Substitutions in a minibinder against a Verrucomicrobiales decarboxylase

The surface covered by this 65-residue minibinder consisted of a loop and two helices of 2-oxo-4-hydroxy-4-carboxy-5-ureidoimidazoline decarboxylase from Verrucomicrobiales. The loop offered exposed backbone groups, and the helices presented hydrophobic side chains bordered by charged ones. All structures and changes in binding described here came from prediction, with none measured.

Target sequence: MSLSQLNAAVDEDFVSVLGGIYEHSDWVPRRLVHQRPFSSAENLRLAMRQVVEQASDSEKLALIRAHPDLAGKLVKAGLLTRESTREQAGLGLDRLEEEEYDQFQNKNALYQEKFGFPFIICARMTTKRGVLIAFETRLGNSRENEISEALIQIHEIARLRLEDALQE

Starting binder sequence: MSFSEKEIREYLAELLQFMYGLSEKKARKIVKKFVKENNLDLREFLNKHAPRELQEELFKFYEEQ

Co-folded model of the target and the binder:
Amino acid sequence: MSLSQLNAAVDEDFVSVLGGIYEHSDWVPRRLVHQRPFSSAENLRLAMRQVVEQASDSEKLALIRAHPDLAGKLVKAGLLTRESTREQAGLGLDRLEEEEYDQFQNKNALYQEKFGFPFIICARMTTKRGVLIAFETRLGNSRENEISEALIQIHEIARLRLEDALQE
Amino acid sequence: MSFSEKEIREYLAELLQFMYGLSEKKARKIVKKFVKENNLDLREFLNKHAPRELQEELFKFYEEQ
């Protein structure tokens, strides 16, 4: 769908098309229906980012907690959204051998125990080795720093998803 | 950090191959140049900074070539 089509769409079509940009967080585009028309894809992207940045701490945590684990049970079961499925398949996280799968499960568990939310990284901007390096370094961060990092990663995921959504 | 400097260089080379379609040989050459020209200690960098920051610096370096 083009930007012009999104600007002219009925409210629920606008929300539905953009509902996967921020994981399970259609409240993001819903807060933007009345700010149309957007003059560019970049302005739409920045407006969506701003909705998240101005949201309450509880809404930011809900957004973070809405994300699936990397290489988690839902990947193995094929139960992710279309966007998350493509992102993780790009790193081969749907095809891990047992030892690697167990490694990711252990790292996810350690991260979740320490911080109370899933480990989030933009899979399209890294490699499997890069994910393991990030696990190690980010486990050493404060919770406040990890919330900030998770949101940076979420915005990067959203940027790439919006690029894909607007190329039609 | 448990990753050696060699392992971190390998990661950066993999990243250039993945993101820009470079050959392994060219990617390794760019990483070597990146580390040398910026006088980087990669282990020390990752003790102080997020891996995302290192990736961003590498991408800027490559794109300015």

At the start, the binder's N-terminal loop lay against target Leu132, Ile133 and Glu136. Its first helix ran past target Arg129 to the loop around Met125, and its fourth reached Thr137, Glu149 and Ile152. Each trial was compared with the baseline, the best design up to that point. All substitutions were in the binder.

Trial 1 combined F3Y, F18M and R52D. Phe3 had rested against target Leu132, Ile133 and Glu136, and Phe18 against Arg124 and Thr126, while Arg52 formed a salt bridge with target Glu149 and touched Ile152. The variant ranked far lower and could not be placed reliably on the target. An aspartate facing Glu149 may have been repelled, although any of the substitutions could have contributed.

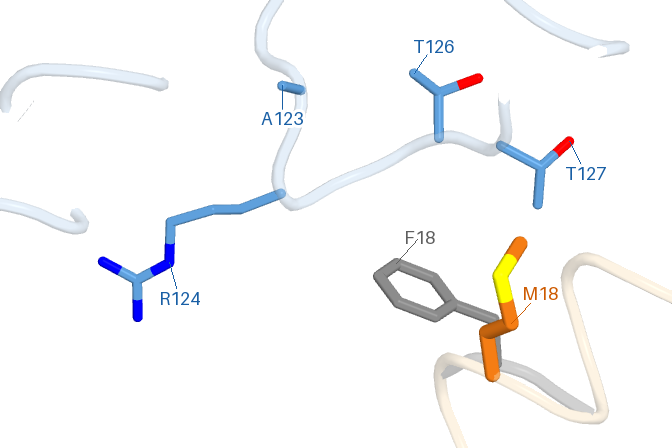
F18M is laid onto the earlier design's pose near target Arg124 and Thr126, with the old side chain gray, the new one orange and target residues blue. Here and below, any dashes link polar atoms that lie close in one sampled model; the text follows the consensus of the predictions, so the two can differ.

Trial 2 paired S2T with R52A. Ser2, in the N-terminal loop, had hydrogen-bonded to target Glu136, and Arg52, in helix 4, had paired with target Glu149. The modelled interaction got much weaker. Thr2 kept the hydrogen bonds, whereas Ala52 hardly reached Glu149 or Ile152, making the loss of the long, positive arginine the likelier cause.

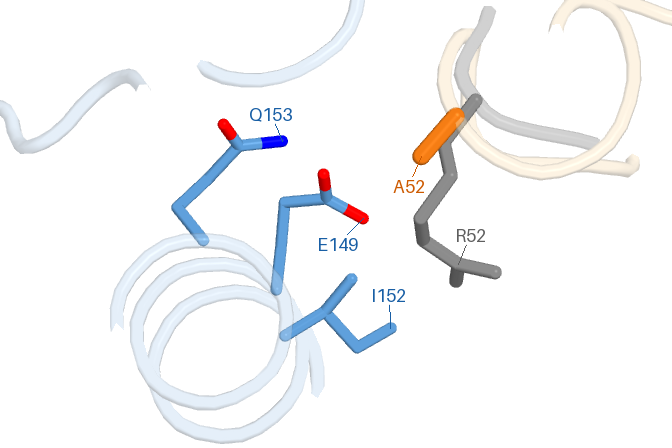
R52A is shown with target Glu149, Ile152 and Gln153.

Trial 3 introduced V35L and A50T. Val35, in helix 2, had no lasting contact with the target, and Ala50, in the loop before helix 4, only grazed target Glu149. The pair was predicted to impair binding. Leu35 stayed off the interface and Thr50 merely brushed target Asn141 and Glu149, so the contacts did not explain the decline.

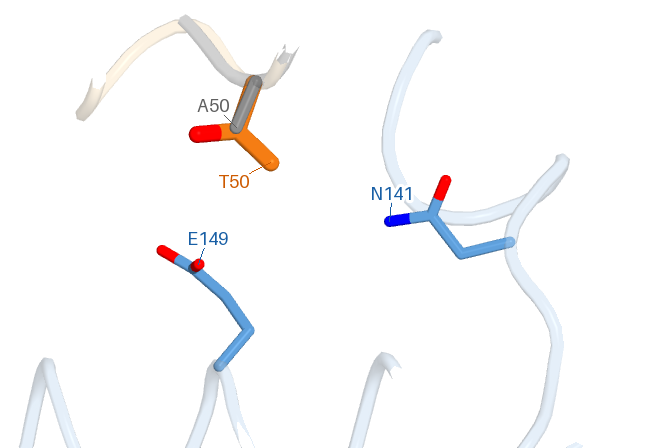
A50T is shown with target Asn141 and Glu149.

Trial 4 made E14D and L46N. Glu14, in helix 1, had lain against target Arg129 in a salt bridge, while Leu46, in helix 3, lightly touched target Ile133 and Thr137. The design ranked far lower, and its position on the target was uncertain. Aspartate keeps the charge but shortens the reach, and a polar replacement for leucine might have disturbed the binder's own packing.

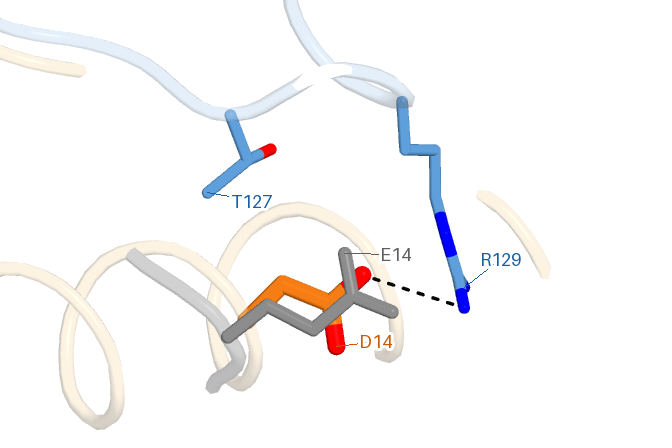
E14D is shown with target Thr127 and Arg129.

Trial 5 brought together F3N, E10R and R52Q. Phe3 had covered target Leu132 and Ile133, Glu10 in helix 1 had skimmed target Arg129, and Arg52 had bridged to target Glu149. Predicted binding was greatly impaired, with no dependable model of the complex. Lost hydrophobic contact, a lost salt bridge and a positive charge near Arg129 were all plausible costs.

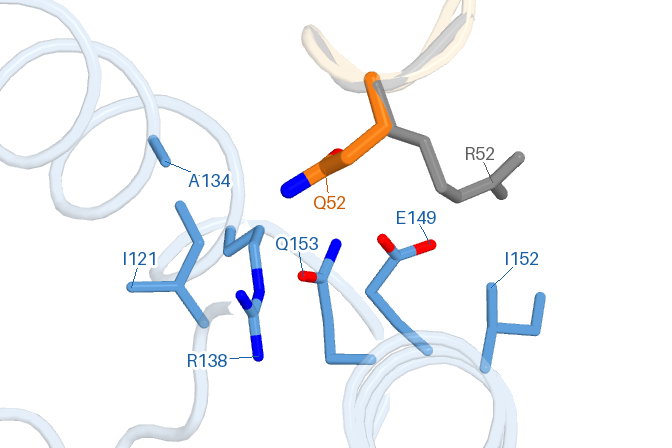
R52Q is laid onto the earlier design's pose near target Glu149, Ile152 and Gln153.

Trial 6 tested E7D, A50S and F59Q. All three old residues were peripheral: Glu7 in helix 1 grazed target Arg129, Ala50 target Glu149, and Phe59 in helix 4 target Met125. The variant ranked higher and became the baseline. Asp7 and Ser50 remained marginal, and Gln59 made no sustained contact. Elsewhere, binder Glu10 settled against Arg129, while binder Leu15 and Met19 lost their packing against the target loop. These mixed shifts gave no clear reason for the gain.

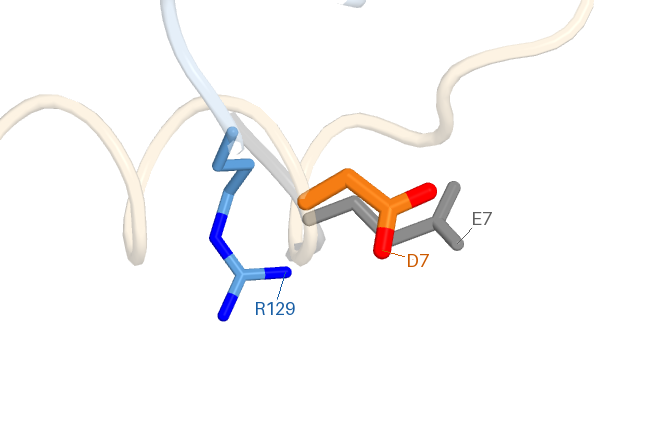
E7D is shown with target Arg129.

Trial 7 placed Y11W and Y20K in helix 1. Tyr11 had lain over target Arg129, Gly130 and Ile133, while Tyr20 had no regular partner on the target. The modelled interaction got stronger, and both substitutions were carried forward. Trp11 covered the same residues, binder Glu10 gained a salt bridge to Arg129, and binder Leu15 and Met19 regained contact with target Thr126 and Met125, respectively. The larger ring may have better filled the space over Gly130, which has no side chain, though its effect was not separated from that of Lys20.

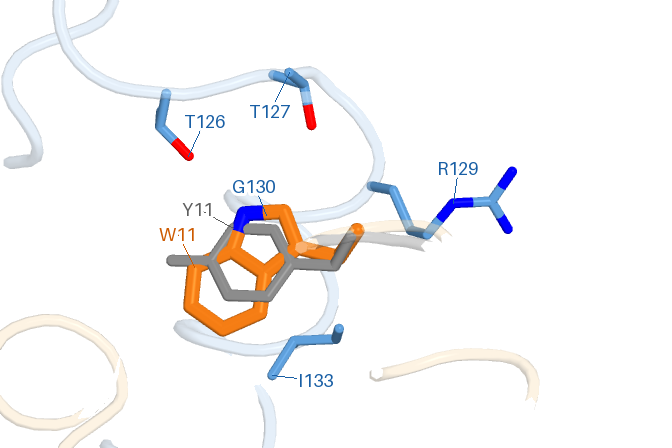
Y11W is shown with target Arg129, Gly130 and Ile133.

Trial 8 combined S2N and E14T. Ser2 had hydrogen-bonded to target Glu136, and in this baseline Glu14 hydrogen-bonded to target Thr127 as well as pairing with Arg129. The variant ranked far lower, and no trustworthy bound arrangement emerged. A short, neutral threonine could not have kept the salt bridge, and Asn2 may have added to the cost.

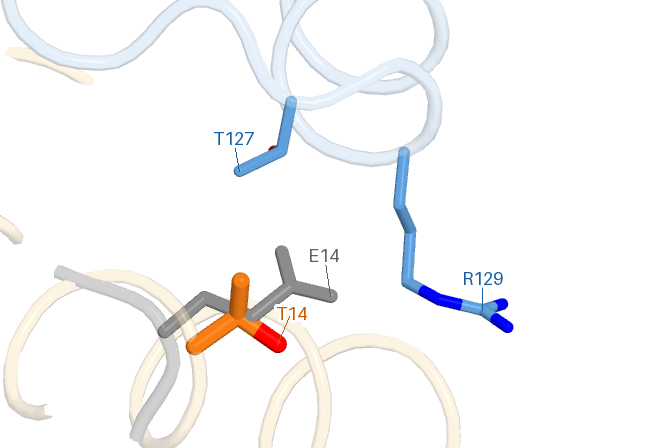
E14T is shown with target Thr127 and Arg129.

Trial 9 made E14N and R52V, at residues that had formed salt bridges with target Arg129 and Glu149, respectively. The modelled interaction got much weaker, and the binder had no well-defined placement. Neutralizing charge pairs on two separate binder helices probably removed much of what oriented it.

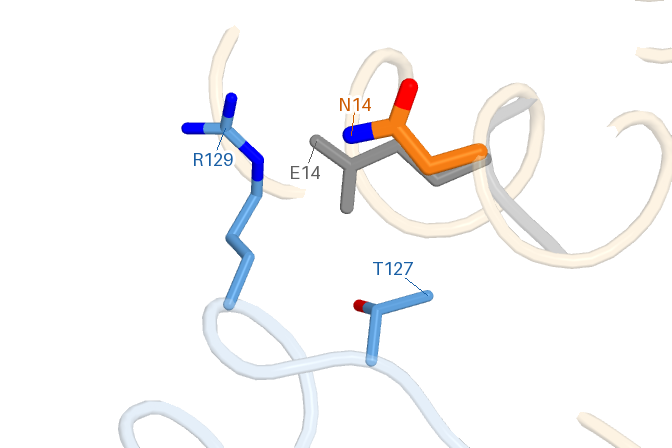
E14N is laid onto the earlier design's pose near target Thr127 and Arg129.

Trial 10 changed helix 4 with R52K and Q55M. Arg52 had engaged target Glu149 and Ile152, and Gln55 had hydrogen-bonded to the backbone of target Met125. The pair was predicted to impair binding severely, leaving the bound geometry unresolved. Lysine is positive but lacks arginine's broad, flat hydrogen-bonding group, and methionine's side chain cannot donate a hydrogen bond. Either difference could have mattered.

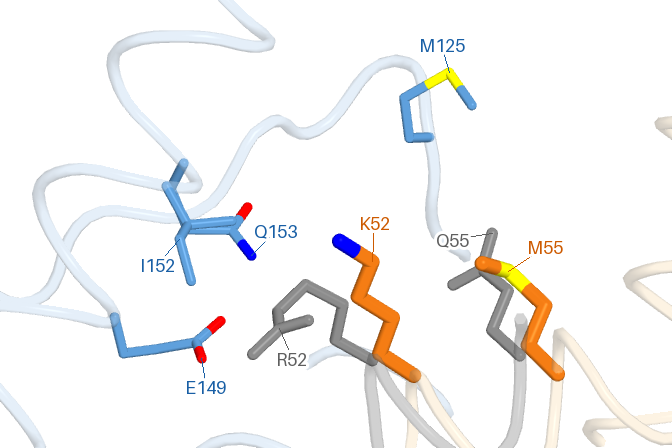
R52K and Q55M are shown with target Met125, Glu149, Ile152 and Gln153.

Trial 11 introduced F18K and Q55R, both facing the target loop. Phe18, in helix 1, had leaned on target Arg124, and Gln55 had bonded to the backbone of target Met125. The design ranked higher and became the baseline. Lys18 kept contact with Arg124 and added hydrogen bonds to the backbone of target Ala123 and Thr126, while Arg55 lay against Met125 without the old bond. Exposed backbone carbonyls suit lysine's amino group, which may explain the gain, but the credit belonged to the pair.

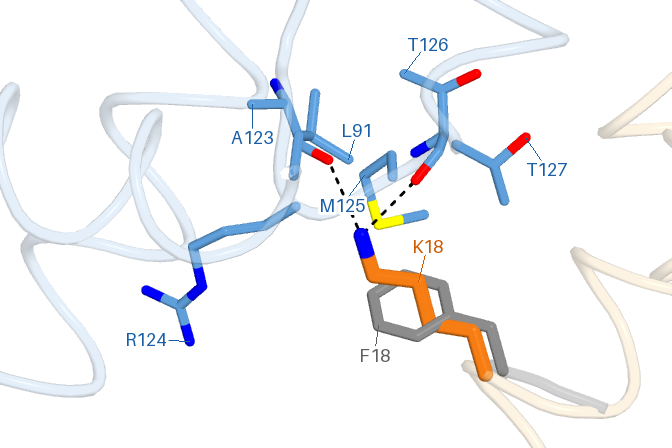
F18K is shown with target Ala123, Arg124, Met125 and Thr126.

Trial 12 tested D7E, R43K and K48T. Asp7 had made glancing contact with target Arg129 and Ile133, while Arg43 and Lys48, in helix 3, had no persistent target contact. The ranking was essentially unchanged, and the baseline stayed. Glu7 only brushed Arg129 and the other two remained off the interface, suggesting tolerant positions.

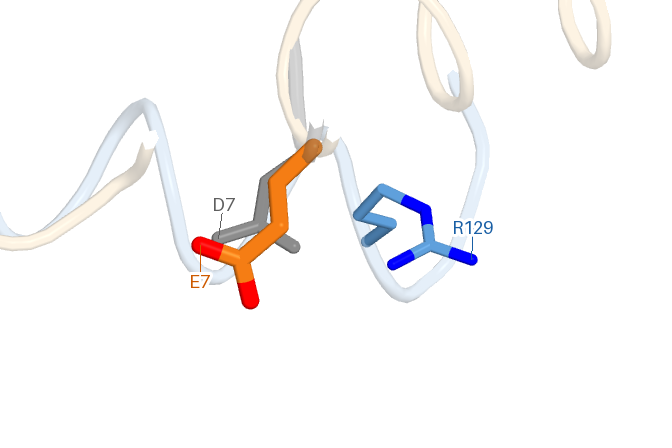
D7E is shown with target Arg129.

Trial 13 paired E10Q with L46F. Glu10 had formed a salt bridge with target Arg129, and Leu46 had just reached target Ile133 and Thr137. Predicted binding stayed about level, so neither was kept. Gln10 still touched Arg129 without the bridge, and Phe46 sat more fully against Ile133 and Thr137. Binder Trp11 gained a hydrogen bond to target Thr126, but binder Glu56 came near the like-charged target Glu156. Gains and losses may have cancelled.

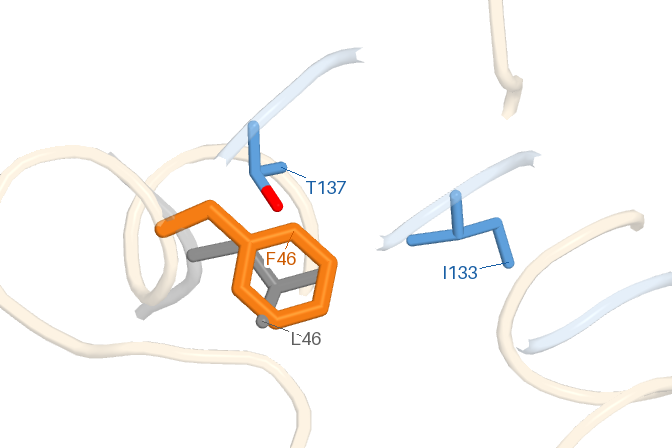
L46F is shown with target Ile133 and Thr137.

Trial 14 made E14Q and K18G. Glu14 had held target Thr127 and Arg129, and Lys18 had engaged target Ala123, Arg124 and Thr126. The variant ranked far lower. Gln14 kept only the hydrogen bond to Thr127, and Gly18 lost hold of the loop. Those losses probably combined, and glycine's flexibility may also have loosened helix 1.

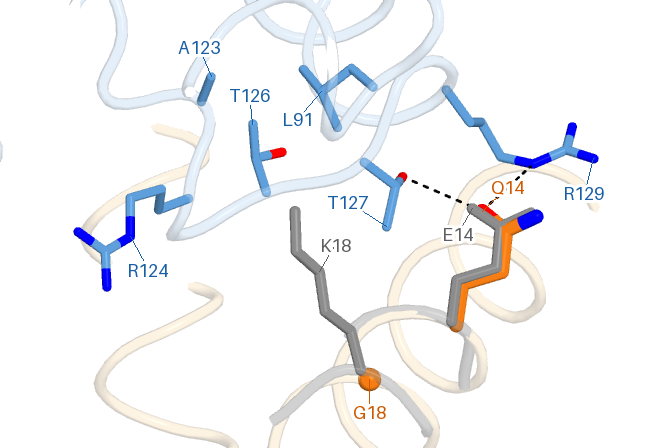
E14Q and K18G are shown with target Ala123, Arg124, Thr126, Thr127 and Arg129.

Trial 15 combined F3V and L15A. Phe3 had spanned target Leu132, Ile133 and Glu136, and Leu15, in helix 1, had rested on target Thr126. The modelled interaction got weaker. Val3 no longer reached Leu132, Ala15 only grazed target Thr127, and binder Ser2 lost its backbone hydrogen bond to Glu136. The smaller side chains seemingly gave up more than was recovered by new contacts, which included a salt bridge from binder Asp7 to target Arg129.

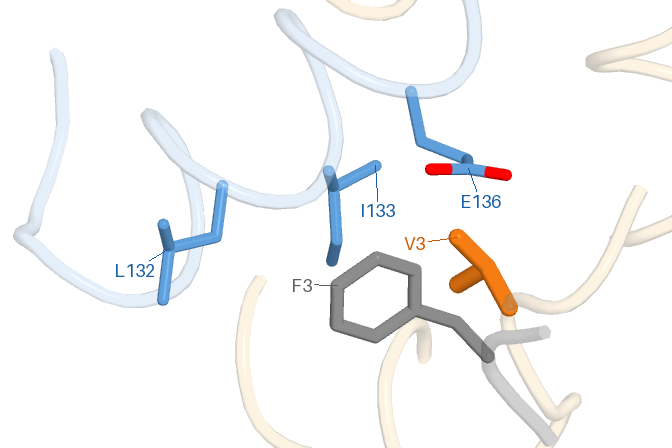
F3V is shown with target Leu132, Ile133 and Glu136.

Trial 16 introduced I8Y and K18W in helix 1. Ile8 had lightly touched target Ile133, and Lys18 had bonded to the target loop's backbone. The pair was predicted to impair binding. Tyr8 pressed against Ile133 and hydrogen-bonded to target Glu136, while binder Ser2 lost a bond to that glutamate. Trp18 only skimmed the loop, so the loss of lysine's hydrogen bonds was a likely contributor.

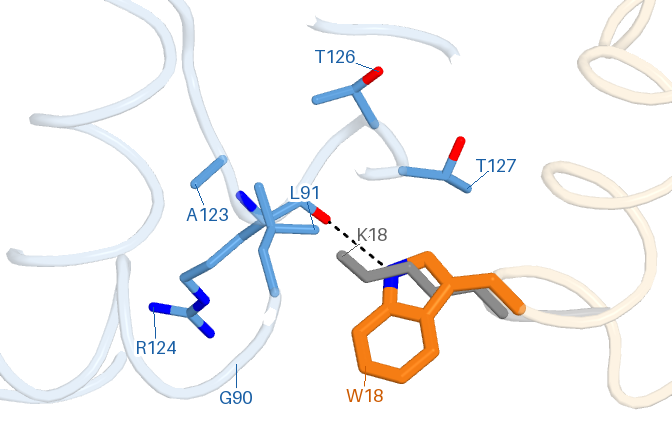
K18W is shown with target Gly90, Ala123, Arg124 and Thr126.

Trial 17 tested F3N and E14D. Phe3 had lain across target Leu132, Ile133 and Glu136, and Glu14 had linked target Thr127 and Arg129. The design ranked lower. Asn3 hydrogen-bonded to target Thr137 and the Ile133 backbone but left Leu132, while Asp14 kept the salt bridge and lost the Thr127 hydrogen bond. Binder Ser2 and Lys18 also lost some contact. The new polar bonds apparently could not make up for an aromatic ring and glutamate's reach.

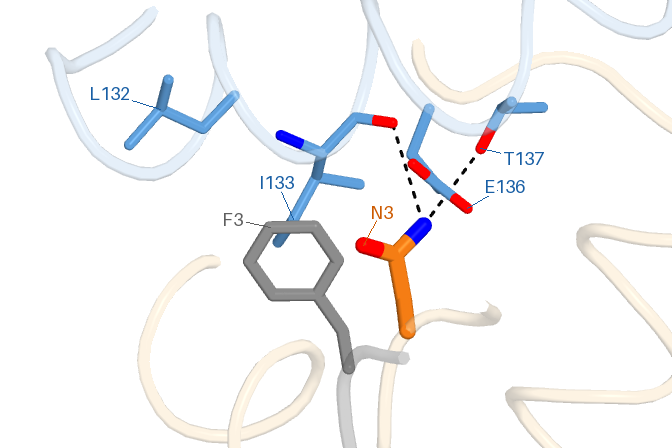
F3N is shown with target Leu132, Ile133, Glu136 and Thr137.

Trial 18 made F3M and E14Q, replacing the ring over target Leu132 and Ile133 and the acid beside target Thr127 and Arg129. The modelled interaction got weaker. Met3 kept phenylalanine's partners and Gln14 still bonded to Thr127, but binder positions 10 and 14 both lost their salt bridges to Arg129. Although binder Asp7 formed one instead, the missing charge at position 14 seemed the likelier cause.

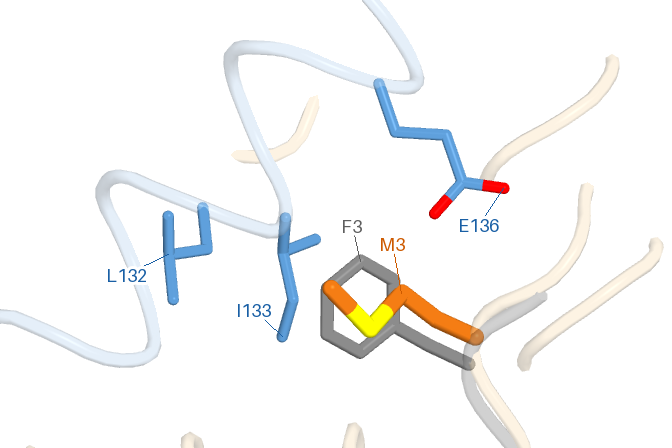
F3M is shown with target Leu132, Ile133 and Glu136.

The best design overall was that of trial 11, carrying E7D, Y11W, F18K, Y20K, A50S, Q55R and F59Q. It ranked far higher than the start, and its interface was predicted with confidence.

Final binder sequence: MSFSEKDIREWLAELLQKMKGLSEKKARKIVKKFVKENNLDLREFLNKHSPRELREELQKFYEEQ

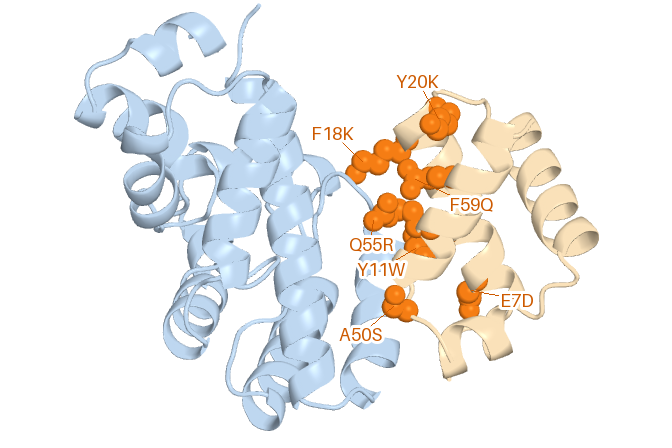
The final complex is shown with the target pale blue, the binder pale orange and side chains that differ from the start as orange spheres.

The predictions favored a binder that met this target's charges with long side chains of opposite sign: Glu14 against target Arg129 and Thr127, and Arg52 against target Glu149 and Ile152. Every variant that replaced either ranked lower, even with aspartate at 14 or lysine at 52, although other substitutions always came along. Around target Ile133 they favored large aromatic groups, Phe3 and Trp11, with binder Ser2 hydrogen-bonding to target Glu136. At the target loop they favored Lys18, donating hydrogen bonds to the backbone, together with Arg55, while binder Leu15 and Met19 supplied packing. Binder Pro51 stayed against target Ala134 and Thr137 but was never varied.

Binder positions 7, 43 and 48 appeared tolerant, and the charge at 10 was dispensable when Phe46 came with the change. The predictions argued against shortening or neutralizing positions 14 and 52, putting smaller or more polar residues at 3, or exchanging the lysine at 18 for a residue that left the loop's backbone without a partner.